# Side-chain swaps in a nanobody against Cas2

The target, the CRISPR-associated endonuclease Cas2 from Candidatus Kaiserbacteria (possibly one domain of it): MPLPRPRRWDRRWRIIIFDIPEKKKNVRDRVRALVQRLGFFRLQHSVWVYPYDCEEIITLLKSDLKLGSQLLYMIVDAIEYDKPIREHFDLPLDR

The starting nanobody (VHH): QVQLVESGGGPVEAGGSLRLSCAASGRDIILYIMAWFRQAPGKEREFLSVLRWSNGATSIADSVKGRFTMSRDPAKITVYLQMNGLKPEDTAVYYCAARLLNSPGDYADPNAYADWGQGTQVTVSS

This is the structural model for those sequences.
């Protein structure tokens, strides 16, 4: 049996930013559809946030779609005005 | 979303073998975890095996380890459950299930899986 993998929020945010040129519109549209399907919350048109570790998924996306630096992955300690994000992910609203 | 269709079930004598197939359709299969479960009449769904599509890595439940193996064919977008040394206790409906890599929940928990096939019946006679 695989070990359980409970999701516990470490109070940090995982952000992806992509800058894919218009000539690759099909790739850009696919990336947007995938991150939405994976449950990321959209902060801006090309800036998406997730509360849990997703490095493996991002690595697979970058490799599968040949994105390199066109998709960047960051972990940040805080996002201003993050209450809507916490509400979206059903996280503690204690700030 | 992934559509899943199981096949390969049927009657088999004790000690025999069957290979179940689960054909998957949908986009971005590389992001998915695939699993086999079974459900005997009056029982809860039992986890059997899980496969990570991206690298083919598998894990098998202790109750069937040594008898069952899971594999994939990337060209056919299909996972398999090879069942050897079948016993009457293996009689059940066998289900294929899929979830995204980042979905919450234990790989052995049926509630962690969003996509399910309709199942294929395996009946093992003594």
């Amino acid at each position: 049996m695989p070990l359980p993998r409970p999701r516990r929020w470490d109070r940090r945010w995982r952000i992806i930013i992509f800058d894919i040129p218009e000539k690759k519109k099909n790739v850009r549209d696919r990336v947007r559809a995938l991150v939405q399907r994976l449950g990321f919350f959209r902060l801006q048109h090309s800036v998406w946030v997730y509360p849990y570790d997703c490095e493996e998924i991002i690595t697979l996306l970058k490799s599968d779609l040949k994105l390199g630096s066109q998709l960047l992955y960051m972990i940040v300690d805080a996002i201003e005005y993050d209450k809507p994000i916490r509400e979206h992910f059903d996280l503690p609203l204690d700030r | 979303q992934v559509q899943l269709v199981e096949s390969g079930g049927g009657p088999v004598e004790a000690g025999g073998s069957l290979r179940l197939s689960c054909a998957a359709s949908g986009r971005d299969i590389i992001l998915y975890i695939m699993a086999w479960f079974r459900q005997a009449p009056g029982k809860e769904r039992e986890f059997l095996s899980v496969l990570r599509w991206s690298n083919g890595a598998t894990s098998i439940a202790d109750s069937v380890k040594g008898r069952f193996t899971m594999s994939r064919d990337p060209a056919k977008i299909t996972v398999y459950l090879q069942m050897n040394g079948l016993k009457p206790e293996d009689t059940a409906v066998y289900y294929c299930a899929a979830r995204l890599l980042n979905s919450p929940g234990d790989y052995a928990d049926p509630n962690a899986y969003a996509d399910w096939g309709q199942g294929t019946q395996v009946t093992v006679s003594s």

Residues are numbered sequentially along each chain, without an antibody numbering scheme. Every structure here was computed, and every binding verdict came from those modelled interfaces, not from experiment.

The site was mostly helical. Target Leu34, Leu38, Ile57, Leu60, Leu61 and Leu65 formed a hydrophobic surface, accompanied by Tyr50 from a strand and the charged Arg30, Arg37, Glu56 and Asp64. All three of the nanobody's CDR loops reached it.

Each design was built on and compared with the best sequence so far, which I call the template. All swaps were in the binder.

## Design 1

Swapping serine 54 to aspartate and asparagine 102 to leucine flagged a possible loss of predicted affinity. Binder Ser54 in CDR2 had rested against target Leu60. Asn102 in CDR3 had hydrogen-bonded to target Tyr50, Arg7 and the Leu38 backbone, while lying against Leu38 and Ile57.

The variant could not be placed reliably, so its contacts were unknown. Aspartate may have been unwelcome near Leu60 and the acidic Glu56, and leucine lacks asparagine's polar amide, but the two effects could not be separated. The template stayed.

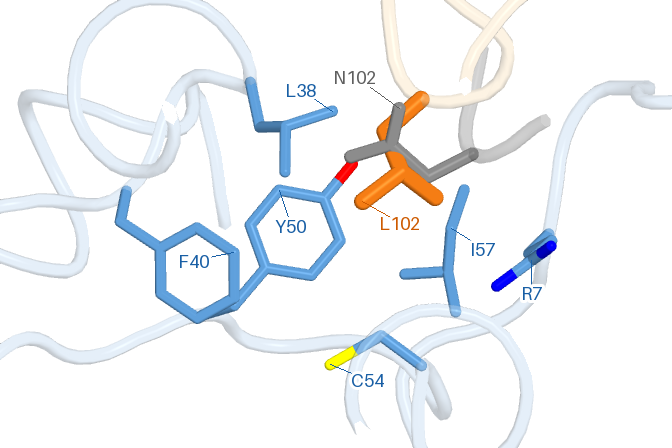
Asparagine 102 to leucine near target Arg7, Leu38, Tyr50 and Ile57, with the old side chain gray, the new one orange and target residues blue. Dashes in these pictures mark polar contacts in a single prediction; the text goes by what most predictions agree on, which may be fewer bonds.

## Design 2

Relative to the template, leucine 31 to isoleucine with asparagine 102 to isoleucine made a poorer predicted binder. Binder Leu31 in CDR1 had only grazed the target's hydrophobic surface, including Leu34 and Leu61, and no dependable pose emerged after the swaps. Isoleucine branches right beside the backbone, which may have fitted either loop badly. Neither swap was kept.

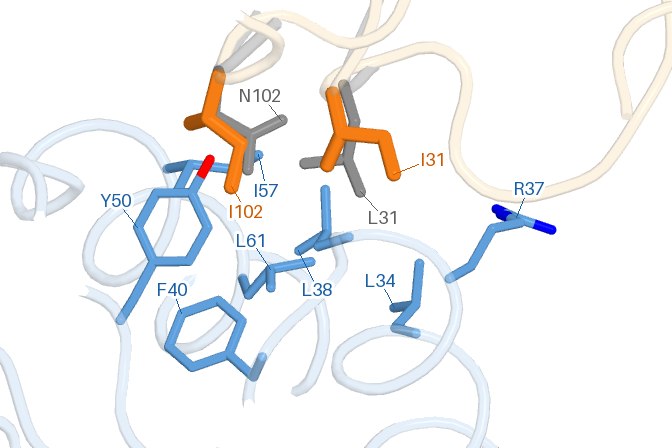
Asparagine 102 to isoleucine and leucine 31 to isoleucine, with target Leu34, Leu38, Tyr50, Ile57 and Leu61.

## Design 3

With arginine 52 to tyrosine and aspartate 106 to glutamate, the binder likely ranked below the template in predicted binding. Binder Arg52 in CDR2 had formed a salt bridge with target Glu56, while Asp106 in CDR3 had brushed target Leu3 and Pro4.

The new binding mode was uncertain. Tyrosine cannot supply a positive charge, so losing the salt bridge was a plausible cause, though the glutamate may have contributed. The template was unchanged.

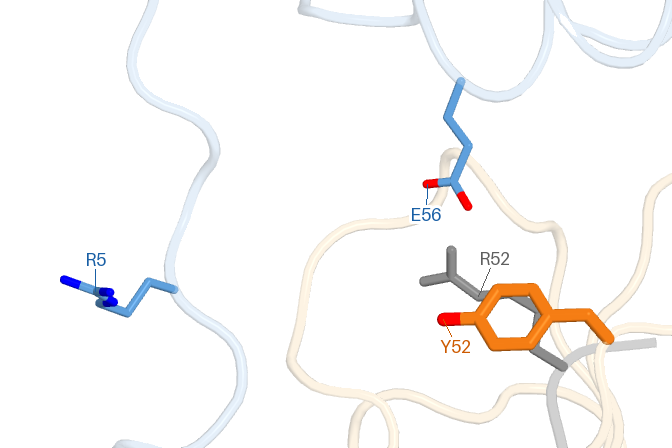
Arginine 52 to tyrosine beside target Arg5 and Glu56.

## Design 4

Next came aspartate 28 to glutamate and tyrosine 32 to arginine, both in CDR1, and the result was a looser predicted binder. Binder Asp28 had paired with target Arg30 and touched Leu34, with the like-charged Asp64 nearby. Tyr32 had hydrogen-bonded to target Arg37.

The model gave no trustworthy arrangement. Glutamate preserved the charge at 28, whereas arginine at 32 would have faced another arginine, making it the likelier problem. Both swaps were dropped.

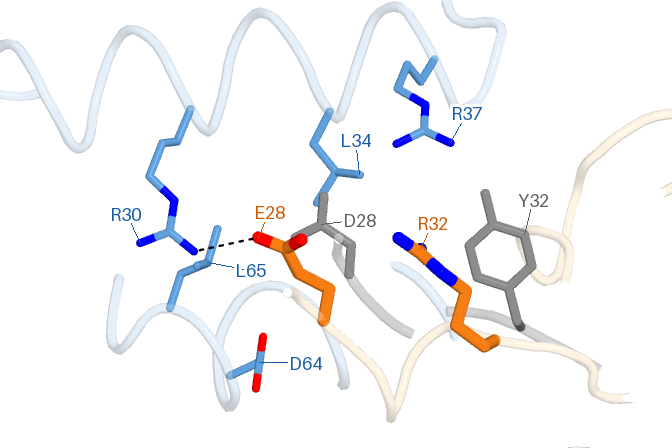
Aspartate 28 to glutamate and tyrosine 32 to arginine, near target Arg30, Leu34, Arg37 and Asp64.

## Design 5

If tested, isoleucine 30 to threonine with leucine 100 to isoleucine was expected to come out behind the template. Binder Ile30 in CDR1 had leaned on target Leu60 and Asp64, and Leu100 in CDR3 on target Leu38.

This variant also lacked a convincing pose. Threonine made one contact residue more polar and isoleucine reshaped the other, so either could have disturbed the packing. The template stood.

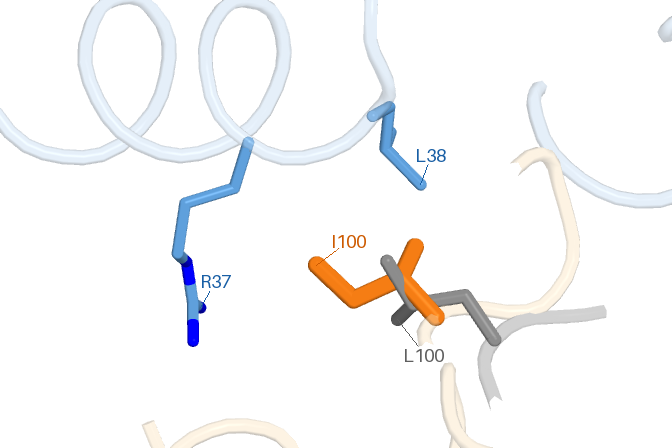
Leucine 100 to isoleucine next to target Arg37 and Leu38.

## Design 6

After serine 54 to threonine and tyrosine 107 to aspartate, the binder was predicted to bind less readily. Binder Ser54 had sat against target Leu60, and Tyr107 in CDR3 had only skimmed target Pro2.

With the new pose unresolved, these modest contacts explained little. Position 54 may have had little spare room, or the tyrosine ring may have supported CDR3. Neither swap was adopted.

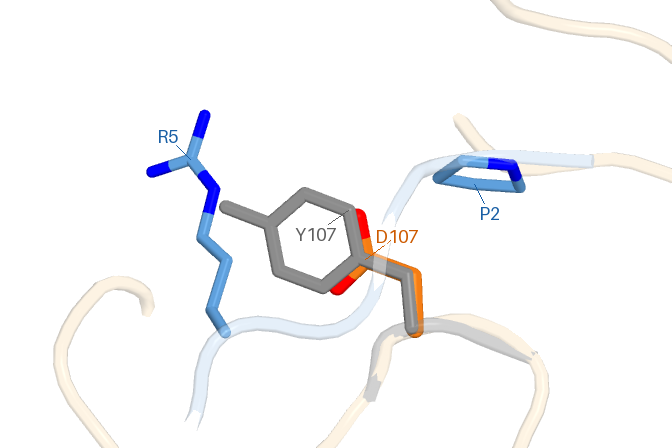
Tyrosine 107 to aspartate, laid onto the earlier design's pose, with target Pro2 and Arg5.

## Design 7

Swapping asparagine 102 to leucine and serine 103 to proline in CDR3 flagged a large gain in predicted affinity. Binder Leu102 gave up the asparagine's hydrogen bonds and nestled against target Leu38, Tyr50 and Ile57. Ser103 had lightly touched target Arg7, while Pro103 lightly touched Leu38 and Tyr50.

The pose shifted, bringing binder Leu31 against target Leu34 and Leu61, and binder Asp28 against target Asp64. Leucine plausibly suited the largely nonpolar surroundings, and proline may have stiffened the loop in a useful shape. Since Leu102 had also appeared in design 1, it was evidently not enough in every context: it may have needed the proline, or Asp54 may have masked its benefit. This design became the template.

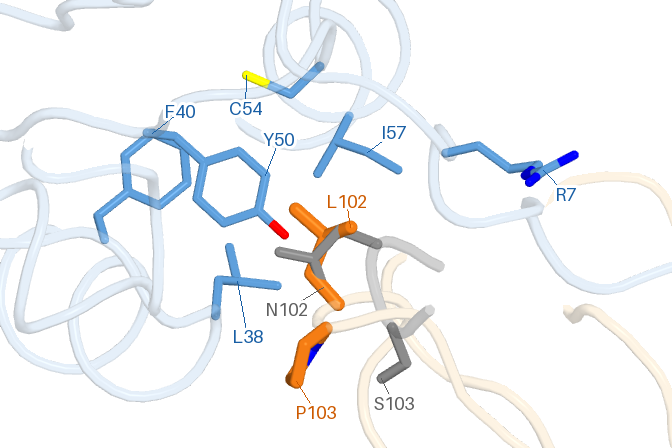
Asparagine 102 to leucine and serine 103 to proline, near target Arg7, Leu38, Tyr50 and Ile57.

## Design 8

Relative to the new template, aspartate 28 to glutamate with leucine 31 to tryptophan made a poorer predicted binder. Binder Glu28 kept the salt bridge to target Arg30 but lost contact with Leu34 and Asp64. Trp31 retained the leucine's contacts with target Leu34, Leu60 and Leu61 and also reached Leu38 and Ile57. Binder Arg52, Ser54 and Leu101 gained contacts with target Glu56.

The added contacts did not explain the decline. Tryptophan may have been too bulky, or the longer acid may have fitted less well. The template stayed.

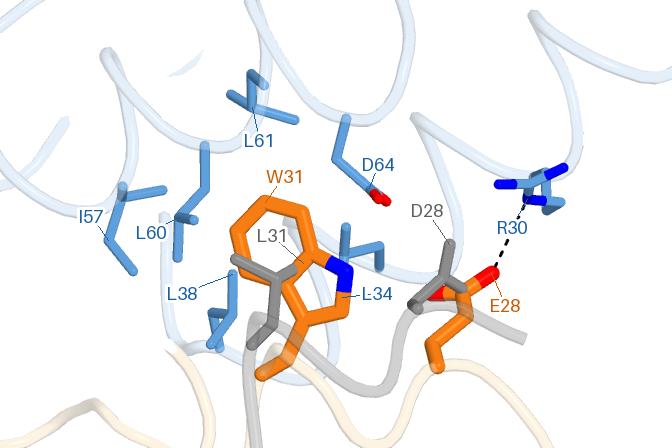
Leucine 31 to tryptophan and aspartate 28 to glutamate, among target Arg30, Leu34, Leu38, Ile57, Leu60 and Leu61.

## Design 9

With arginine 27 to tyrosine and tyrosine 32 to glutamine, the binder likely fell far below the template in predicted binding. Binder Arg27 in CDR1 had lain against target Arg30 despite their matching charges, and Tyr32 had hydrogen-bonded to target Arg37.

No reliable complex emerged. Removing a charge repulsion seemed unlikely to hurt in itself, so suspicion fell on position 32, where glutamine can hydrogen-bond but lacks the ring's shape and reach. Both swaps were discarded.

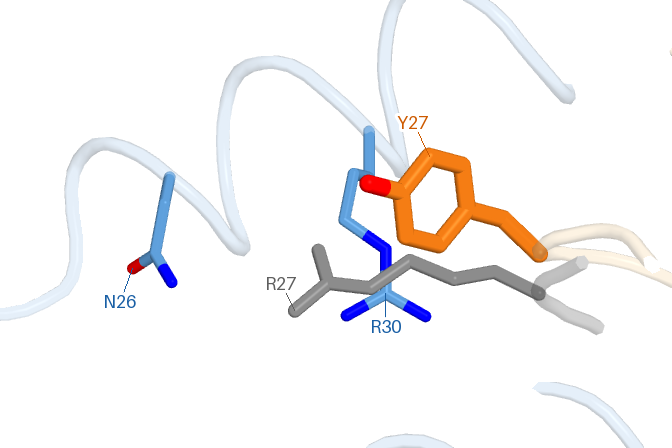
Arginine 27 to tyrosine beside target Asn26 and Arg30.

## Design 10

The next pair was tyrosine 32 to methionine and leucine 100 to phenylalanine, which gave a much looser predicted binder. Both original residues had engaged target Arg37, binder Tyr32 through its hydrogen bond and Leu100 by lying against it and Leu38.

The variant had no credible placement. Methionine lacks the hydroxyl, and phenylalanine may have crowded the same corner. Every replacement of Tyr32 had now accompanied a loss, although always with a second swap. The template held.

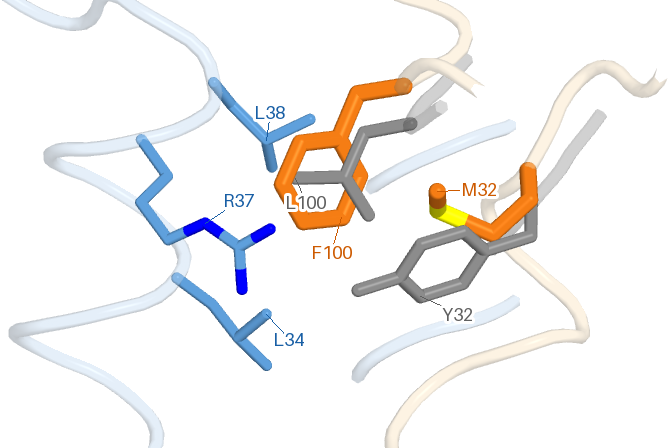
Leucine 100 to phenylalanine and tyrosine 32 to methionine, near target Leu34, Arg37 and Leu38.

## Design 11

If tested, arginine 27 to tryptophan with leucine 31 to phenylalanine was expected to come out ahead of the template. Binder Trp27 stayed against target Arg30, now without repulsion, and extended to Leu34 and Leu65. Phe31 kept target Leu34, Leu60 and Leu61 and added Ile57 and Leu65.

The pose shifted again. Binder Asp28 switched its salt bridge from target Arg30 to Arg37 and moved away from the like-charged Asp64. Binder Ser54 gained a hydrogen bond to target Glu56, which Leu101 now touched too. Fuller hydrophobic coverage and better charge pairing probably both helped, though neither ring could take sole credit. This became the template.

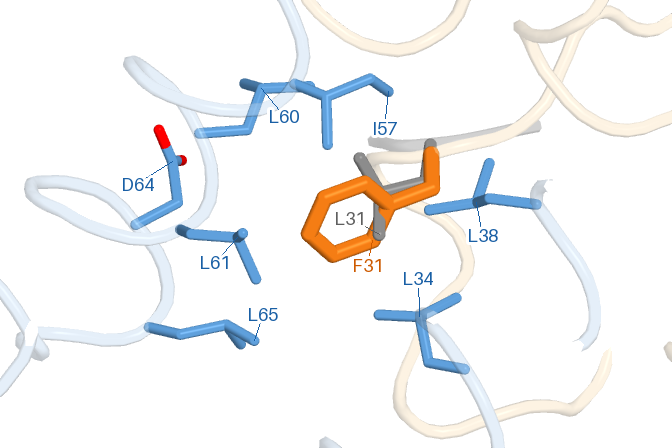
Leucine 31 to phenylalanine among target Leu34, Ile57, Leu60, Leu61 and Leu65.

## Design 12

After glycine 105 to serine and aspartate 106 to histidine, the binder was predicted to bind far less readily. Both CDR3 residues had merely grazed target Leu3, and the variant's pose could not be established. Such light contacts did not account for the loss, so an effect on the loop's own shape seemed possible. The template was retained.

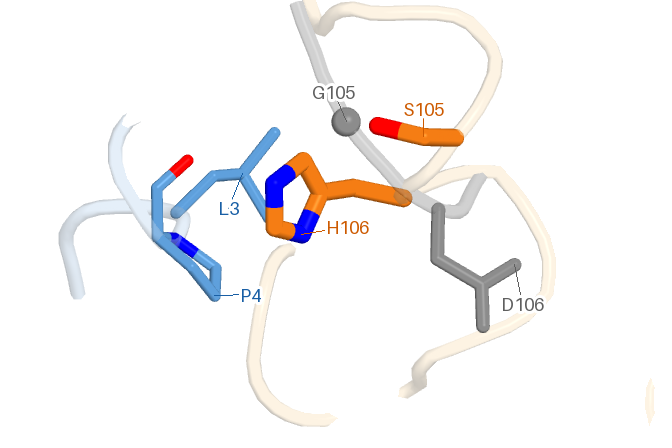
Aspartate 106 to histidine and glycine 105 to serine, laid onto the earlier design's pose, with target Leu3 and Pro4.

## Design 13

Swapping tryptophan 27 to arginine and leucine 101 to alanine flagged a large loss of predicted affinity. Binder Arg27 gave up the ring's packing with target Arg30, Leu34 and Leu65 and restored the repulsion with Arg30. In CDR3, Leu101 had covered target Glu56 and Ile57, whereas alanine only just reached Ile57.

Binder Asp28 regained its bridge to target Arg30, and binder Ile30 settled against target Leu60, but these apparently could not make up for the packing lost in both loops. Neither swap was kept.

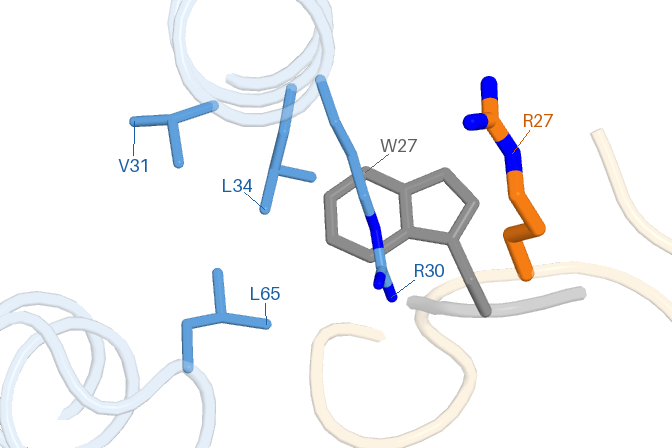
Tryptophan 27 to arginine near target Arg30, Val31, Leu34 and Leu65.

## Design 14

Relative to the template, isoleucine 30 to valine with glycine 105 to serine made a roughly equivalent predicted binder. Binder Val30 kept the contact with target Asp64, and Ser105 brushed target Pro4 instead of Leu3. Serine's tolerance here pointed to His106 as the likelier problem in design 12. The template stayed.

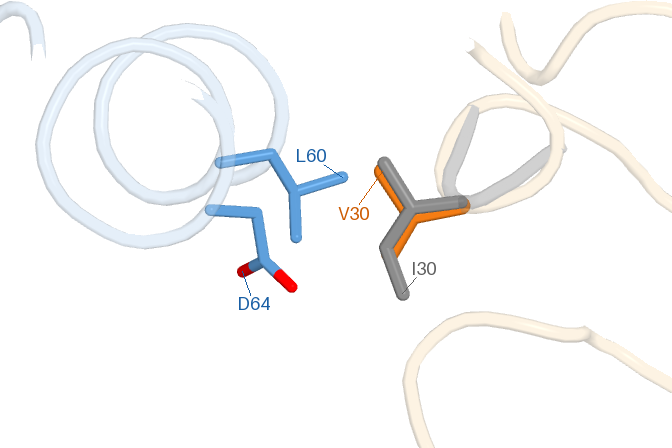
Isoleucine 30 to valine beside target Leu60 and Asp64.

## Design 15

With isoleucine 30 to valine and alanine 108 to isoleucine, the binder likely ranked alongside the template in predicted binding. Binder Val30 again rested on target Asp64, suggesting that isoleucine's extra carbon was dispensable. Position 108 in CDR3 made no lasting target contact with either residue. The swaps were not adopted.

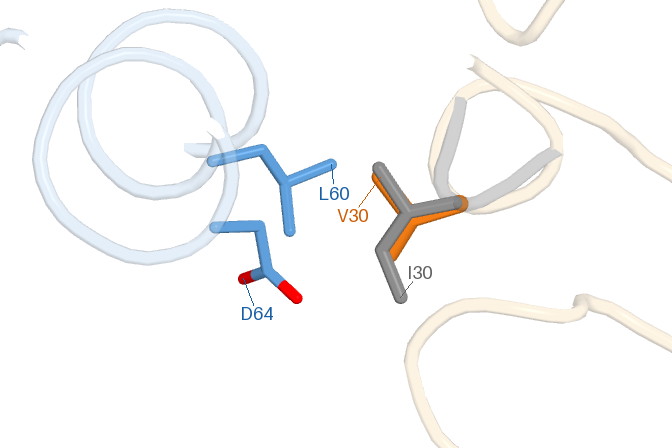
Isoleucine 30 to valine, shown with target Leu60 and Asp64.

## Design 16

Threonine 58 to alanine in CDR2 and asparagine 111 to serine in CDR3 gave about as tight a predicted binder as the template. Neither position consistently touched the target before or after, which probably explained the indifference. The template was unchanged.

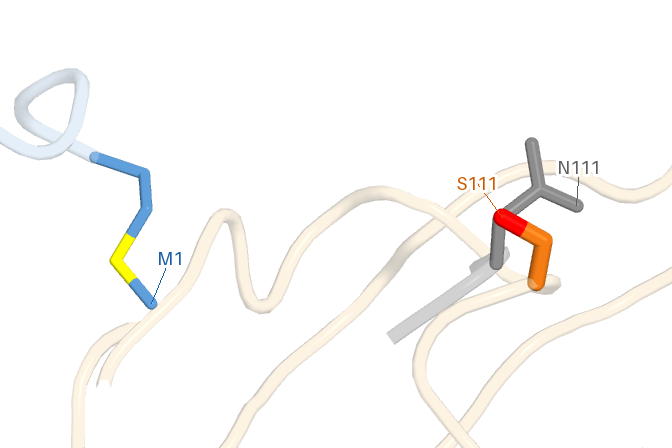
Asparagine 111 to serine, with target Met1.

## The best design and what the target favored

Design 11 was the best overall: QVQLVESGGGPVEAGGSLRLSCAASGWDIIFYIMAWFRQAPGKEREFLSVLRWSNGATSIADSVKGRFTMSRDPAKITVYLQMNGLKPEDTAVYYCAARLLLPPGDYADPNAYADWGQGTQVTVSS

It differed from the start at Trp27, Phe31, Leu102 and Pro103. Its predicted binding was far better, and its modelled interface was moderately confident.

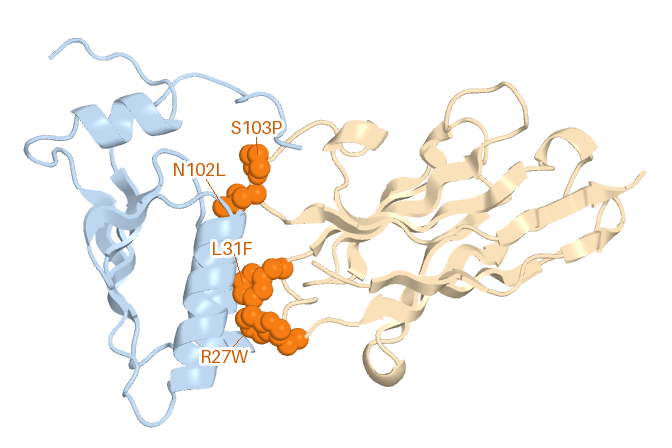
The whole final complex, with the target pale blue, the binder pale orange and side chains that differ from the start as orange spheres.

The predictions favored covering the target's hydrophobic surface from two loops. In CDR1, that meant binder Trp27 against target Arg30, Leu34 and Leu65, with Phe31 among the leucines and Ile57. In CDR3, it meant leucines at 100, 101 and 102 spanning target Arg37, Leu38, Tyr50, Glu56 and Ile57, with proline at 103. Binder position 30 accepted either isoleucine or valine.

Around that core, the favored design matched the target's charges: binder Asp28 and Tyr32 engaged target Arg37, while binder Arg52 and the small Ser54 engaged target Glu56.

Because swaps came in pairs, the warnings were less certain individually. The predictions argued against a positive charge at binder 27, alanine at 101, and replacing Tyr32, Arg52, Ser54, Leu100 or the lightly contacting Asp106. Extra bulk was no guarantee either, as tryptophan at 31 reached more of the target in a design predicted to bind worse.